# Fitting a minibinder to a dienelactone hydrolase domain

The surface our binder covers is built largely from loops, with short stretches of helix beside them, and it mixes prolines and other nonpolar residues with polar and charged groups. It belongs to a dienelactone hydrolase domain-containing protein from Actinomycetes.

Target sequence: MTTVTTRTVTYPADGLTMVGHLALPAGDGRRPAVLIGPEGPGLNDFQRRRADALAELGYVALAFDLHGGRWFTDPEEMLARVTPLLADPDRMREIGHAALDVVRAEPRTDPARMAAIGYGTGGAIALELGRDGTDLRAIGTVNALTTGRPGEAARIRCPVWAGVGSEDPIMPPAQRDAFAAEMQAAGVDWRLVVYGGALHAFHHPPVDQNVVPGVGHHPKHARRAWQDIVALLTECLPVTE

The minibinder has 75 residues and meets the target mainly through its second and third helices.

Starting binder: GLKFLSLETIDKIFKTQNIATAAALMDWAYRSVGEQYGDGLIDDDEFKEAVDHAVEMYKLFLKYKDKFIQEIDDR

Backbone model:
Amino acid sequence: MTTVTTRTVTYPADGLTMVGHLALPAGDGRRPAVLIGPEGPGLNDFQRRRADALAELGYVALAFDLHGGRWFTDPEEMLARVTPLLADPDRMREIGHAALDVVRAEPRTDPARMAAIGYGTGGAIALELGRDGTDLRAIGTVNALTTGRPGEAARIRCPVWAGVGSEDPIMPPAQRDAFAAEMQAAGVDWRLVVYGGALHAFHHPPVDQNVVPGVGHHPKHARRAWQDIVALLTECLPVTE
Amino acid sequence: GLKFLSLETIDKIFKTQNIATAAALMDWAYRSVGEQYGDGLIDDDEFKEAVDHAVEMYKLFLKYKDKFIQEIDDR
């Protein structure tokens, strides 16, 4: 049985019609709200289920879209879309702000109490919303340690939590160090959690560790990372306030 | 069907692009193929082919690992 309601929402961003997944908690009245950003191939059921889970906890949750309703199976098409996006903070901010505007317009949202979380590309967007000075109560990322334009991290007004695997070959220690240096120099209230033994994409199936080098689901650390994100939200964005 | 970039194309991408582009391609290869298999869109033989391709892509990534680290350090 579920008391959560969900619907598909469409909205313009980056020249596309975005197709997001909005989850509303049971009952009446305004609630804090959370954006959930998807990974590079686009919005899929992983992020939709995360939105549903946050709504079960009492949040308004939007799993936002990147690609006009597409989830890429062609790597050339995906790279043509994602590579220019990751190189352009202003486009990432446009996409993130369009999603925030959807959430602000939702009658069940308390617009003074919003947070952003994300995975990979969607985490980079959450970080760029912070670097744009957006009034967020928290930012949480998994597999996203992107740095921003010089000086812009000083605009971040909220705690930042970032989780990565210790053995993730595409999140090497140098990238962890660069992220930490940016956040520290900017005076951000930041945390970086490194999950020992975890690889890339440790946070969810379908590929278990040791099937392909460098990538794989780590069930224990996937649970811990989700618990850590929920703890961040409970601290910074309590449902009852 | 299952689509790959050739290993020659991947080598050129890793040689000429930054770690963020390499990460996006590797993320696509591992997650998208795994999700297609989990959803029944590709069969066991297609999945084995995709795993073999991903192993070769990972070897190519390692060939350029020092380059990617230097680029991060130079920022």

Every complex here is a computer model, so both structures and outcomes are predicted rather than measured. Each round mutates the reference, the best design so far, and is judged against it. Mutated residues always belong to the binder, and the partners they touch belong to the target.

## Round 1: V51N and R75T

Q: V51, in helix 3, grazes V211 and V212, while the terminal R75 hydrogen-bonds to T147. What happens when both become neutral polar residues?

A: The pair is predicted to stabilize the complex and becomes the reference. N51 only brushes N210 and V211, and T75 has no lasting partner, so these contacts do not explain the gain. Shifts elsewhere may contribute, such as binder M26 reaching V215.

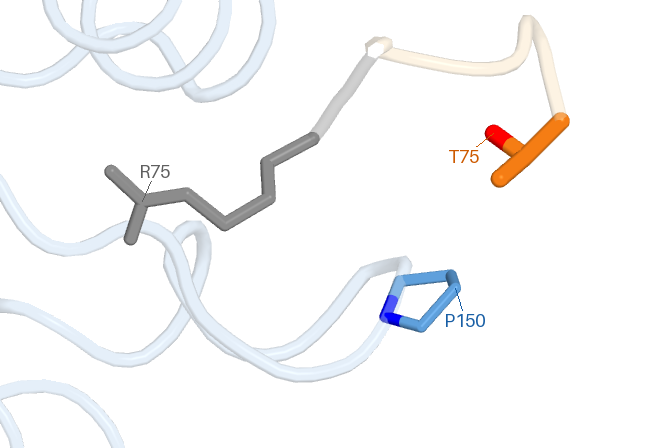
R75T near target P150, with the old binder overlaid on the new pose, the old side chain gray, the new one orange and target residues blue. The close-ups each come from a single predicted structure, whose polar contacts are dashed; the text counts only contacts that most of the models share.

## Round 2: A23G and R31I

Q: In helix 2, A23 rests on I170. R31 forms a salt bridge with E39, hydrogen-bonds to the G42 backbone and touches P41, N44 and H204. How will glycine and isoleucine fare?

A: They are predicted to stabilize the complex greatly, and both carry forward. I31 lies against E39 and H204, while G23 skims I170 and H200. Smaller side chains may let the helix settle better, and isoleucine avoids the cost of stripping water from a charge. Neither mutation is tested alone.

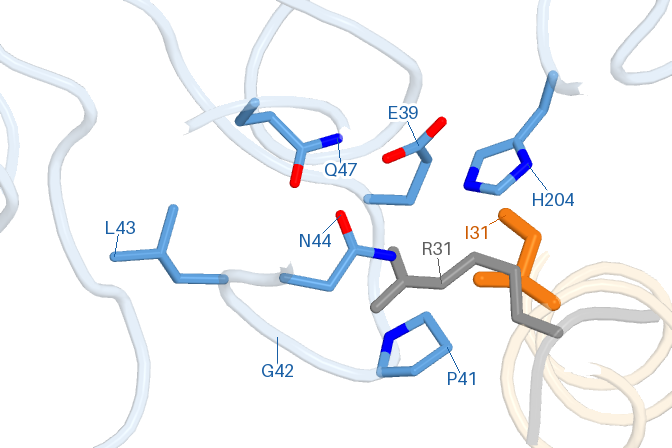
R31I among target E39, P41, G42, N44 and H204.

## Round 3: I31H and Y58L

Q: I31 touches E39 and H204, and Y58, in helix 3, spans P169, P213 and G214. What do histidine and leucine do here?

A: The prediction is a strongly destabilized complex, so the reference stands. H31 keeps both partners and adds A201, but L58 retains only P169. Lost coverage at 58 and a more polar side chain at 31 could both be costly.

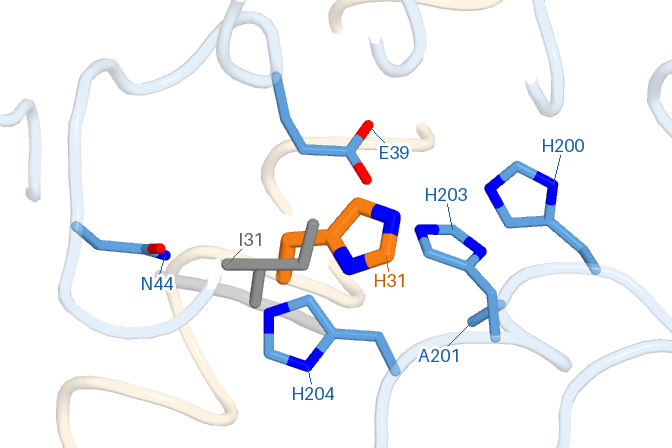
I31H beside target E39, A201 and H204.

## Round 4: E35M and F61I

Q: E35, in helix 2, hydrogen-bonds to N44 and W71. F61, in helix 3, covers P169 and I170. What if they become methionine and isoleucine?

A: This variant is predicted to destabilize the complex and is set aside. M35 touches N44, W71 and V207 without hydrogen bonds, and I61 loses I170. Isoleucine may lack the reach of the ring, though either mutation could be responsible.

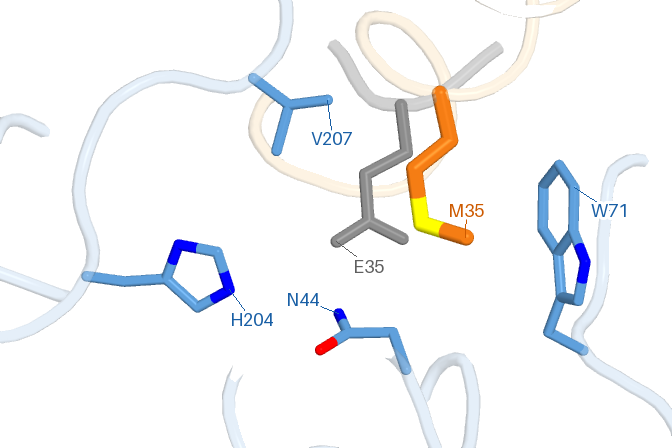
E35M with target N44, W71 and V207.

## Round 5: I31E and A54G

Q: I31 sits against E39 and H204, and A54, in helix 3, against V212. What follows from adding an acid and removing a methyl group?

A: Destabilization is predicted, and neither mutation is kept. E31 brings a negative charge close to E39, while G54 only grazes V212 and P213. Repulsion is a plausible cause, as is the lost packing.

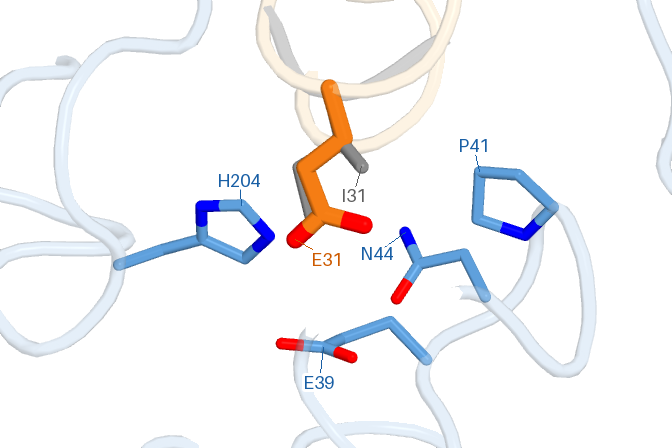
I31E next to target E39 and H204.

## Round 6: G34M and Q36H

Q: Along helix 2, G34 lightly touches V207 and N210. Q36 contacts W71 and T73, hydrogen-bonding to the latter's backbone. How do methionine and histidine compare?

A: Together they are predicted to destabilize the complex, leaving the reference in place. M34 gains packing against H204, P206 and V207, but H36 keeps only W71. The hydrogen bond from binder W28 to T73 also disappears, so a looser hold on that loop may outweigh the added packing.

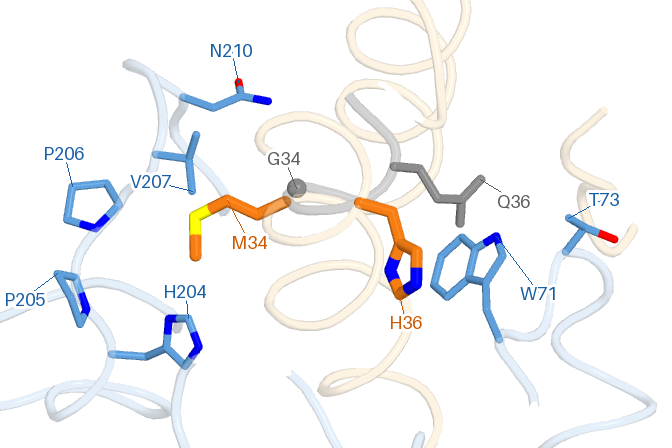
G34M and Q36H with target W71, T73, H204, P206 and V207.

## Round 7: L5I and N51Q

Q: Loop residue L5 leans on P75 and E76, and N51 brushes N210 and V211. What comes of swapping each for a close relative?

A: Predicted stability is about the same, and the reference stays. I5 keeps the same partners and Q51 remains peripheral, which probably explains the tolerance.

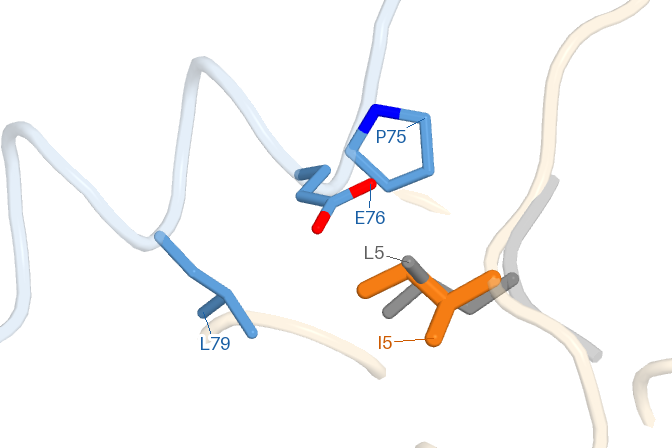
L5I near target P75, E76 and L79.

## Round 8: G34D and E35K

Q: G34 hardly reaches V207 and N210, while E35 hydrogen-bonds to N44 and W71. Suppose the first gains a charge and the second reverses its own?

A: The complex is predicted to be about as stable as before, and the pair is not adopted. D34 touches P206 and V207 and hydrogen-bonds to the V207 backbone. K35 keeps its neighbours but loses the hydrogen bonds. The effects may cancel, or both may be small.

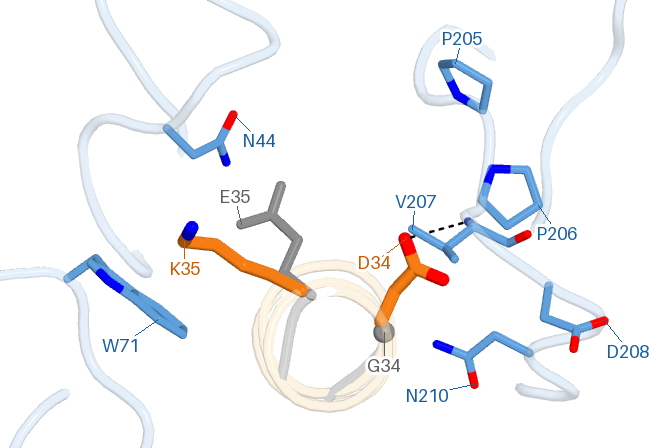
G34D and E35K with target N44, W71, P206 and V207.

## Round 9: E35A and F61D

Q: Again we start with E35 bonded to N44 and W71, and F61 over P169 and I170. What about alanine and aspartate?

A: These are predicted to destabilize the complex severely and are dropped. A35 touches only W71, and D61 only P169. Since round 8 tolerates losing the hydrogen bonds at 35, the likelier culprit is a charge replacing a ring on a nonpolar patch.

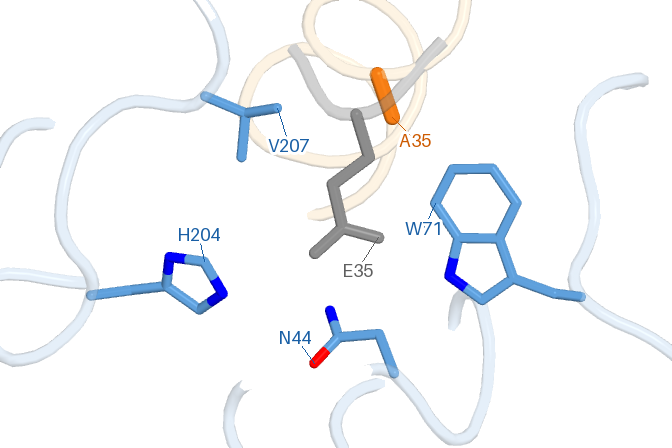
E35A near target N44 and W71.

## Round 10: W28F and L60I

Q: W28, in helix 2, lies against P75 and M78 and hydrogen-bonds to the T73 backbone. L60, in helix 3, has no consistent partner. How do phenylalanine and isoleucine perform?

A: The models predict a destabilized complex, so the reference holds. F28 contacts T73, D74, P75 and M78 but has no ring NH to donate. The missing bond is a likely cause, although I60, still away from the target, could affect the binder's fold.

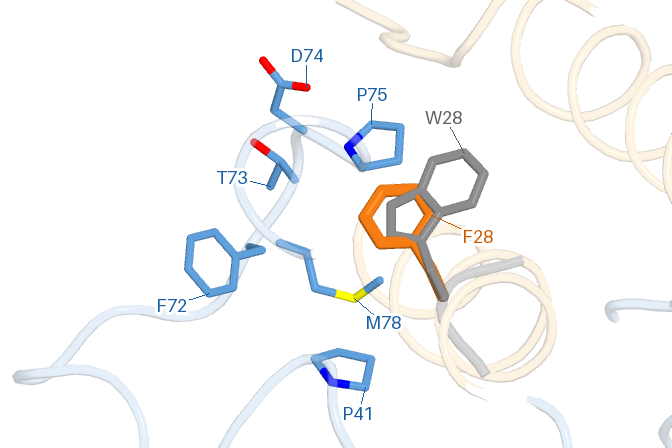
W28F against target T73, D74, P75 and M78.

## Round 11: Y58L and I69L

Q: Y58 covers P169, P213 and G214, and I69, farther along helix 3, just reaches A174. What if both are leucine?

A: The change is predicted to destabilize the complex and is not retained. L58 touches P169 and P213 but misses G214, while L69 meets P172. As in round 3, leucine seems unable to span what tyrosine does.

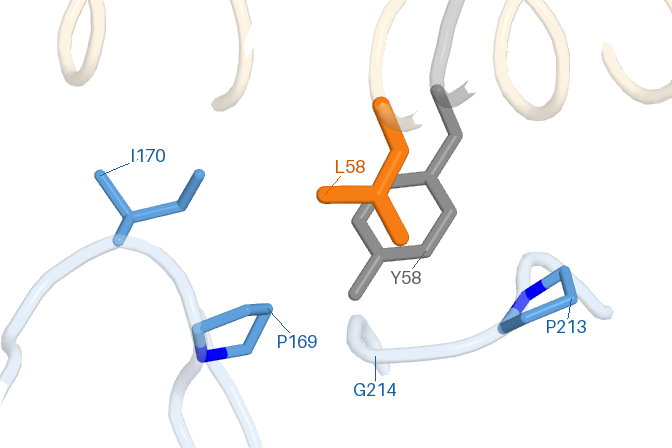
Y58L with target P169, P213 and G214.

## Round 12: Q17I and I19V

Q: Loop residue Q17 grazes T83, and I19, in helix 2, rests on I170 and P172. Where do isoleucine and valine take us?

A: A large destabilization is predicted, and we keep the reference. I17 finds no stable partner, and V19 trades both nonpolar neighbours for Q175. Valine may be too short to hold that patch.

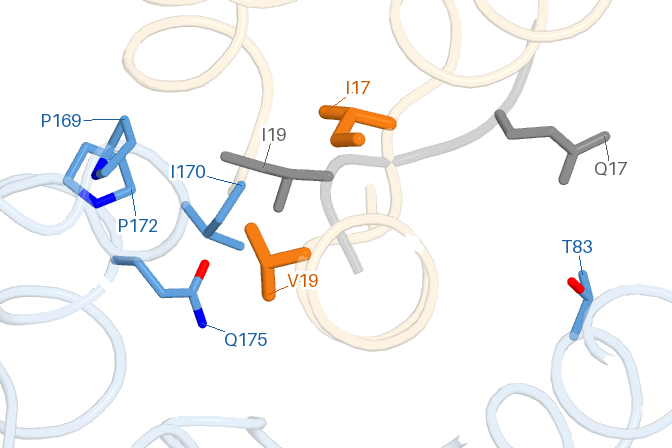
Q17I and I19V with target T83, I170, P172 and Q175.

## Round 13: I19W and G23L

Q: I19 contacts I170 and P172, and one turn away G23 skims I170 and H200. What does enlarging both do?

A: It is predicted to destabilize the complex, so neither carries forward. W19 shifts to T146, M171 and Q175, while L23 presses on I170, M171 and H200. Position 19 again leaves its original patch, and the extra bulk may keep the helix from seating well.

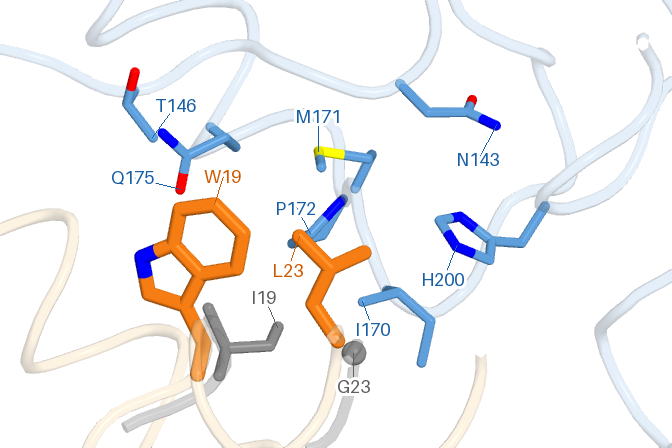
I19W and G23L among target T146, I170, M171, Q175 and H200.

## Round 14: Y58T and F61K

Q: Y58 lies over P169, P213 and G214, and F61 over P169 and I170. What happens with polar side chains in their place?

A: The complex is predicted to be destabilized, and the reference remains. T58 hydrogen-bonds to the P213 backbone, while K61 bonds to the P169 backbone and touches I170. These bonds apparently do not repay the loss of two broad rings.

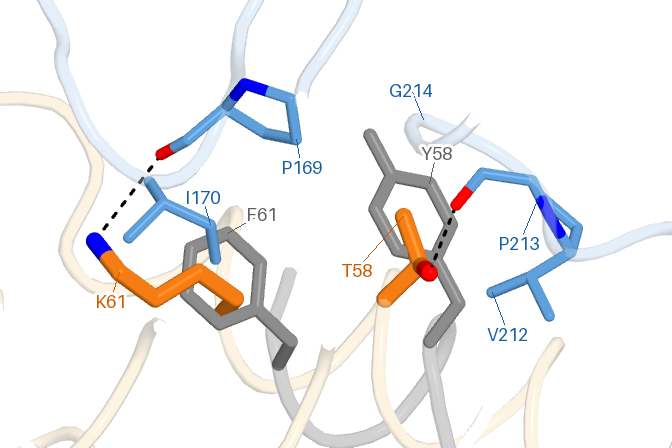
Y58T and F61K beside target P169, I170 and P213.

## Round 15: F4L and A24L

Q: Loop residue F4 brushes P75, and A24, in helix 2, is in faint contact with M78, L79 and V82. What does leucine do at both sites?

A: This pair is predicted to stabilize the complex and gives us a new reference. L4 still only brushes P75, but L24 nestles against L79, V82 and L86. Filling space along this nonpolar target helix is the likely reason, though A24L is not tested alone.

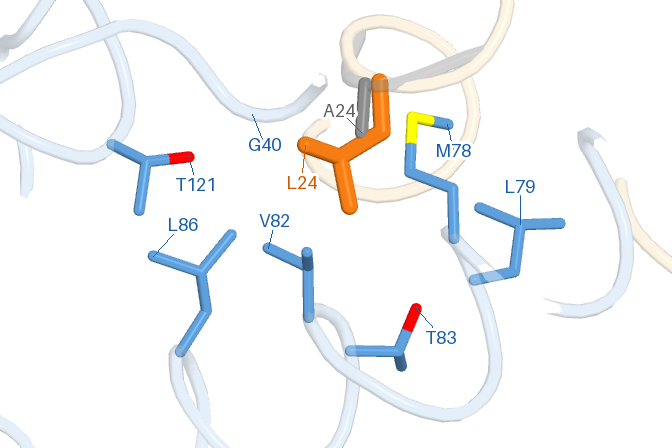
A24L facing target L79, V82 and L86.

## Round 16: K3R and G38E

Q: Loop residue K3 forms a salt bridge with D74, and G38, in helix 2, grazes V207. How do arginine and glutamate affect things?

A: Predicted stability hardly moves, and the reference is unchanged. R3 preserves the salt bridge, as expected of another positive side chain. E38 leans on V207, where a charged group probably adds little.

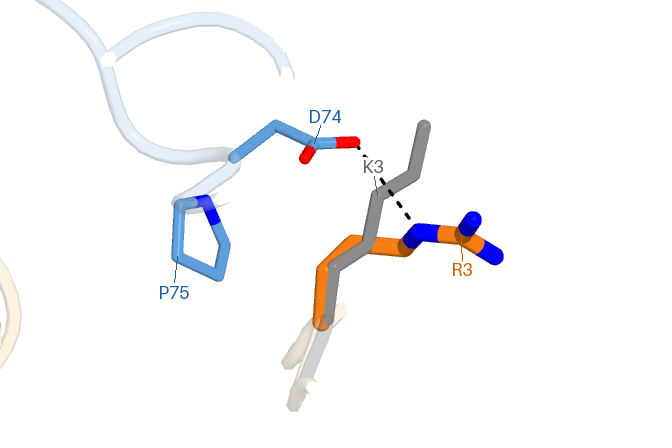
K3R beside target D74 and P75.

## Round 17: T21M and E35Y

Q: In helix 2, T21 touches L79, and E35 hydrogen-bonds to N44 and W71. What do methionine and tyrosine bring?

A: They are predicted to leave stability much as it is, and are not kept. M21 switches to T83, and Y35 lies against N44, W71 and V207. Packing may substitute for the lost hydrogen bonds.

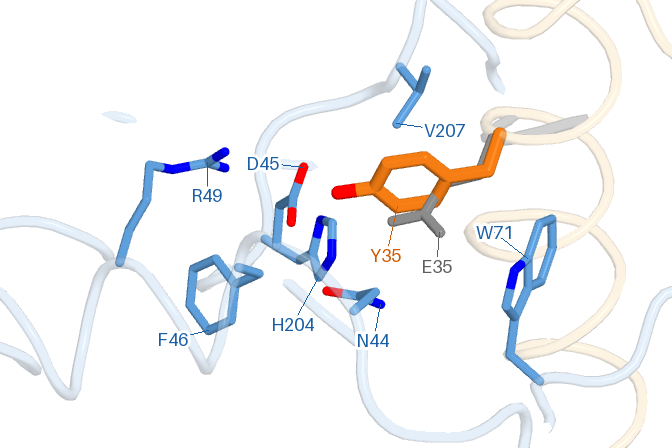
E35Y with target N44, W71 and V207.

## The resulting design

The best design comes from round 15 and carries F4L, A23G, A24L, R31I, V51N and R75T. Relative to the start, these mutations are predicted to stabilize the complex greatly, and the interface is modelled with confidence.

Final binder: GLKLLSLETIDKIFKTQNIATAGLLMDWAYISVGEQYGDGLIDDDEFKEANDHAVEMYKLFLKYKDKFIQEIDDT

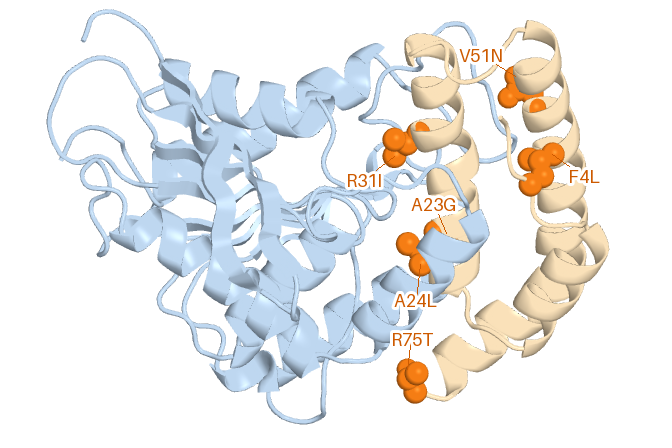
The final complex, with the target pale blue, the binder pale orange and side chains that differ from the start as orange spheres.

## What this target wants from a binder

Because the mutations come in pairs, preferences at single positions are inferences. On binder helix 2, the predictions favor nonpolar side chains of matching size: isoleucine at 19 for target I170 and P172, leucine at 24 for target L79, V82 and L86, and isoleucine at 31 beside target E39 and H204. They also favor a very small residue at 23, with binder W28 and Q36 hydrogen-bonding to the target's T73 backbone. On helix 3, they favor aromatic rings at 58 and 61, covering target P169, I170 and P213.

Binder positions 3, 5 and 51 appear to accept conservative swaps, and 35 tolerates lysine or tyrosine in the pairs tried. The predictions argue against charged or polar residues at 31, resizing 19, bulk at 23, removing the hydrogen-bond donor at 28, and giving up either ring at 58 or 61.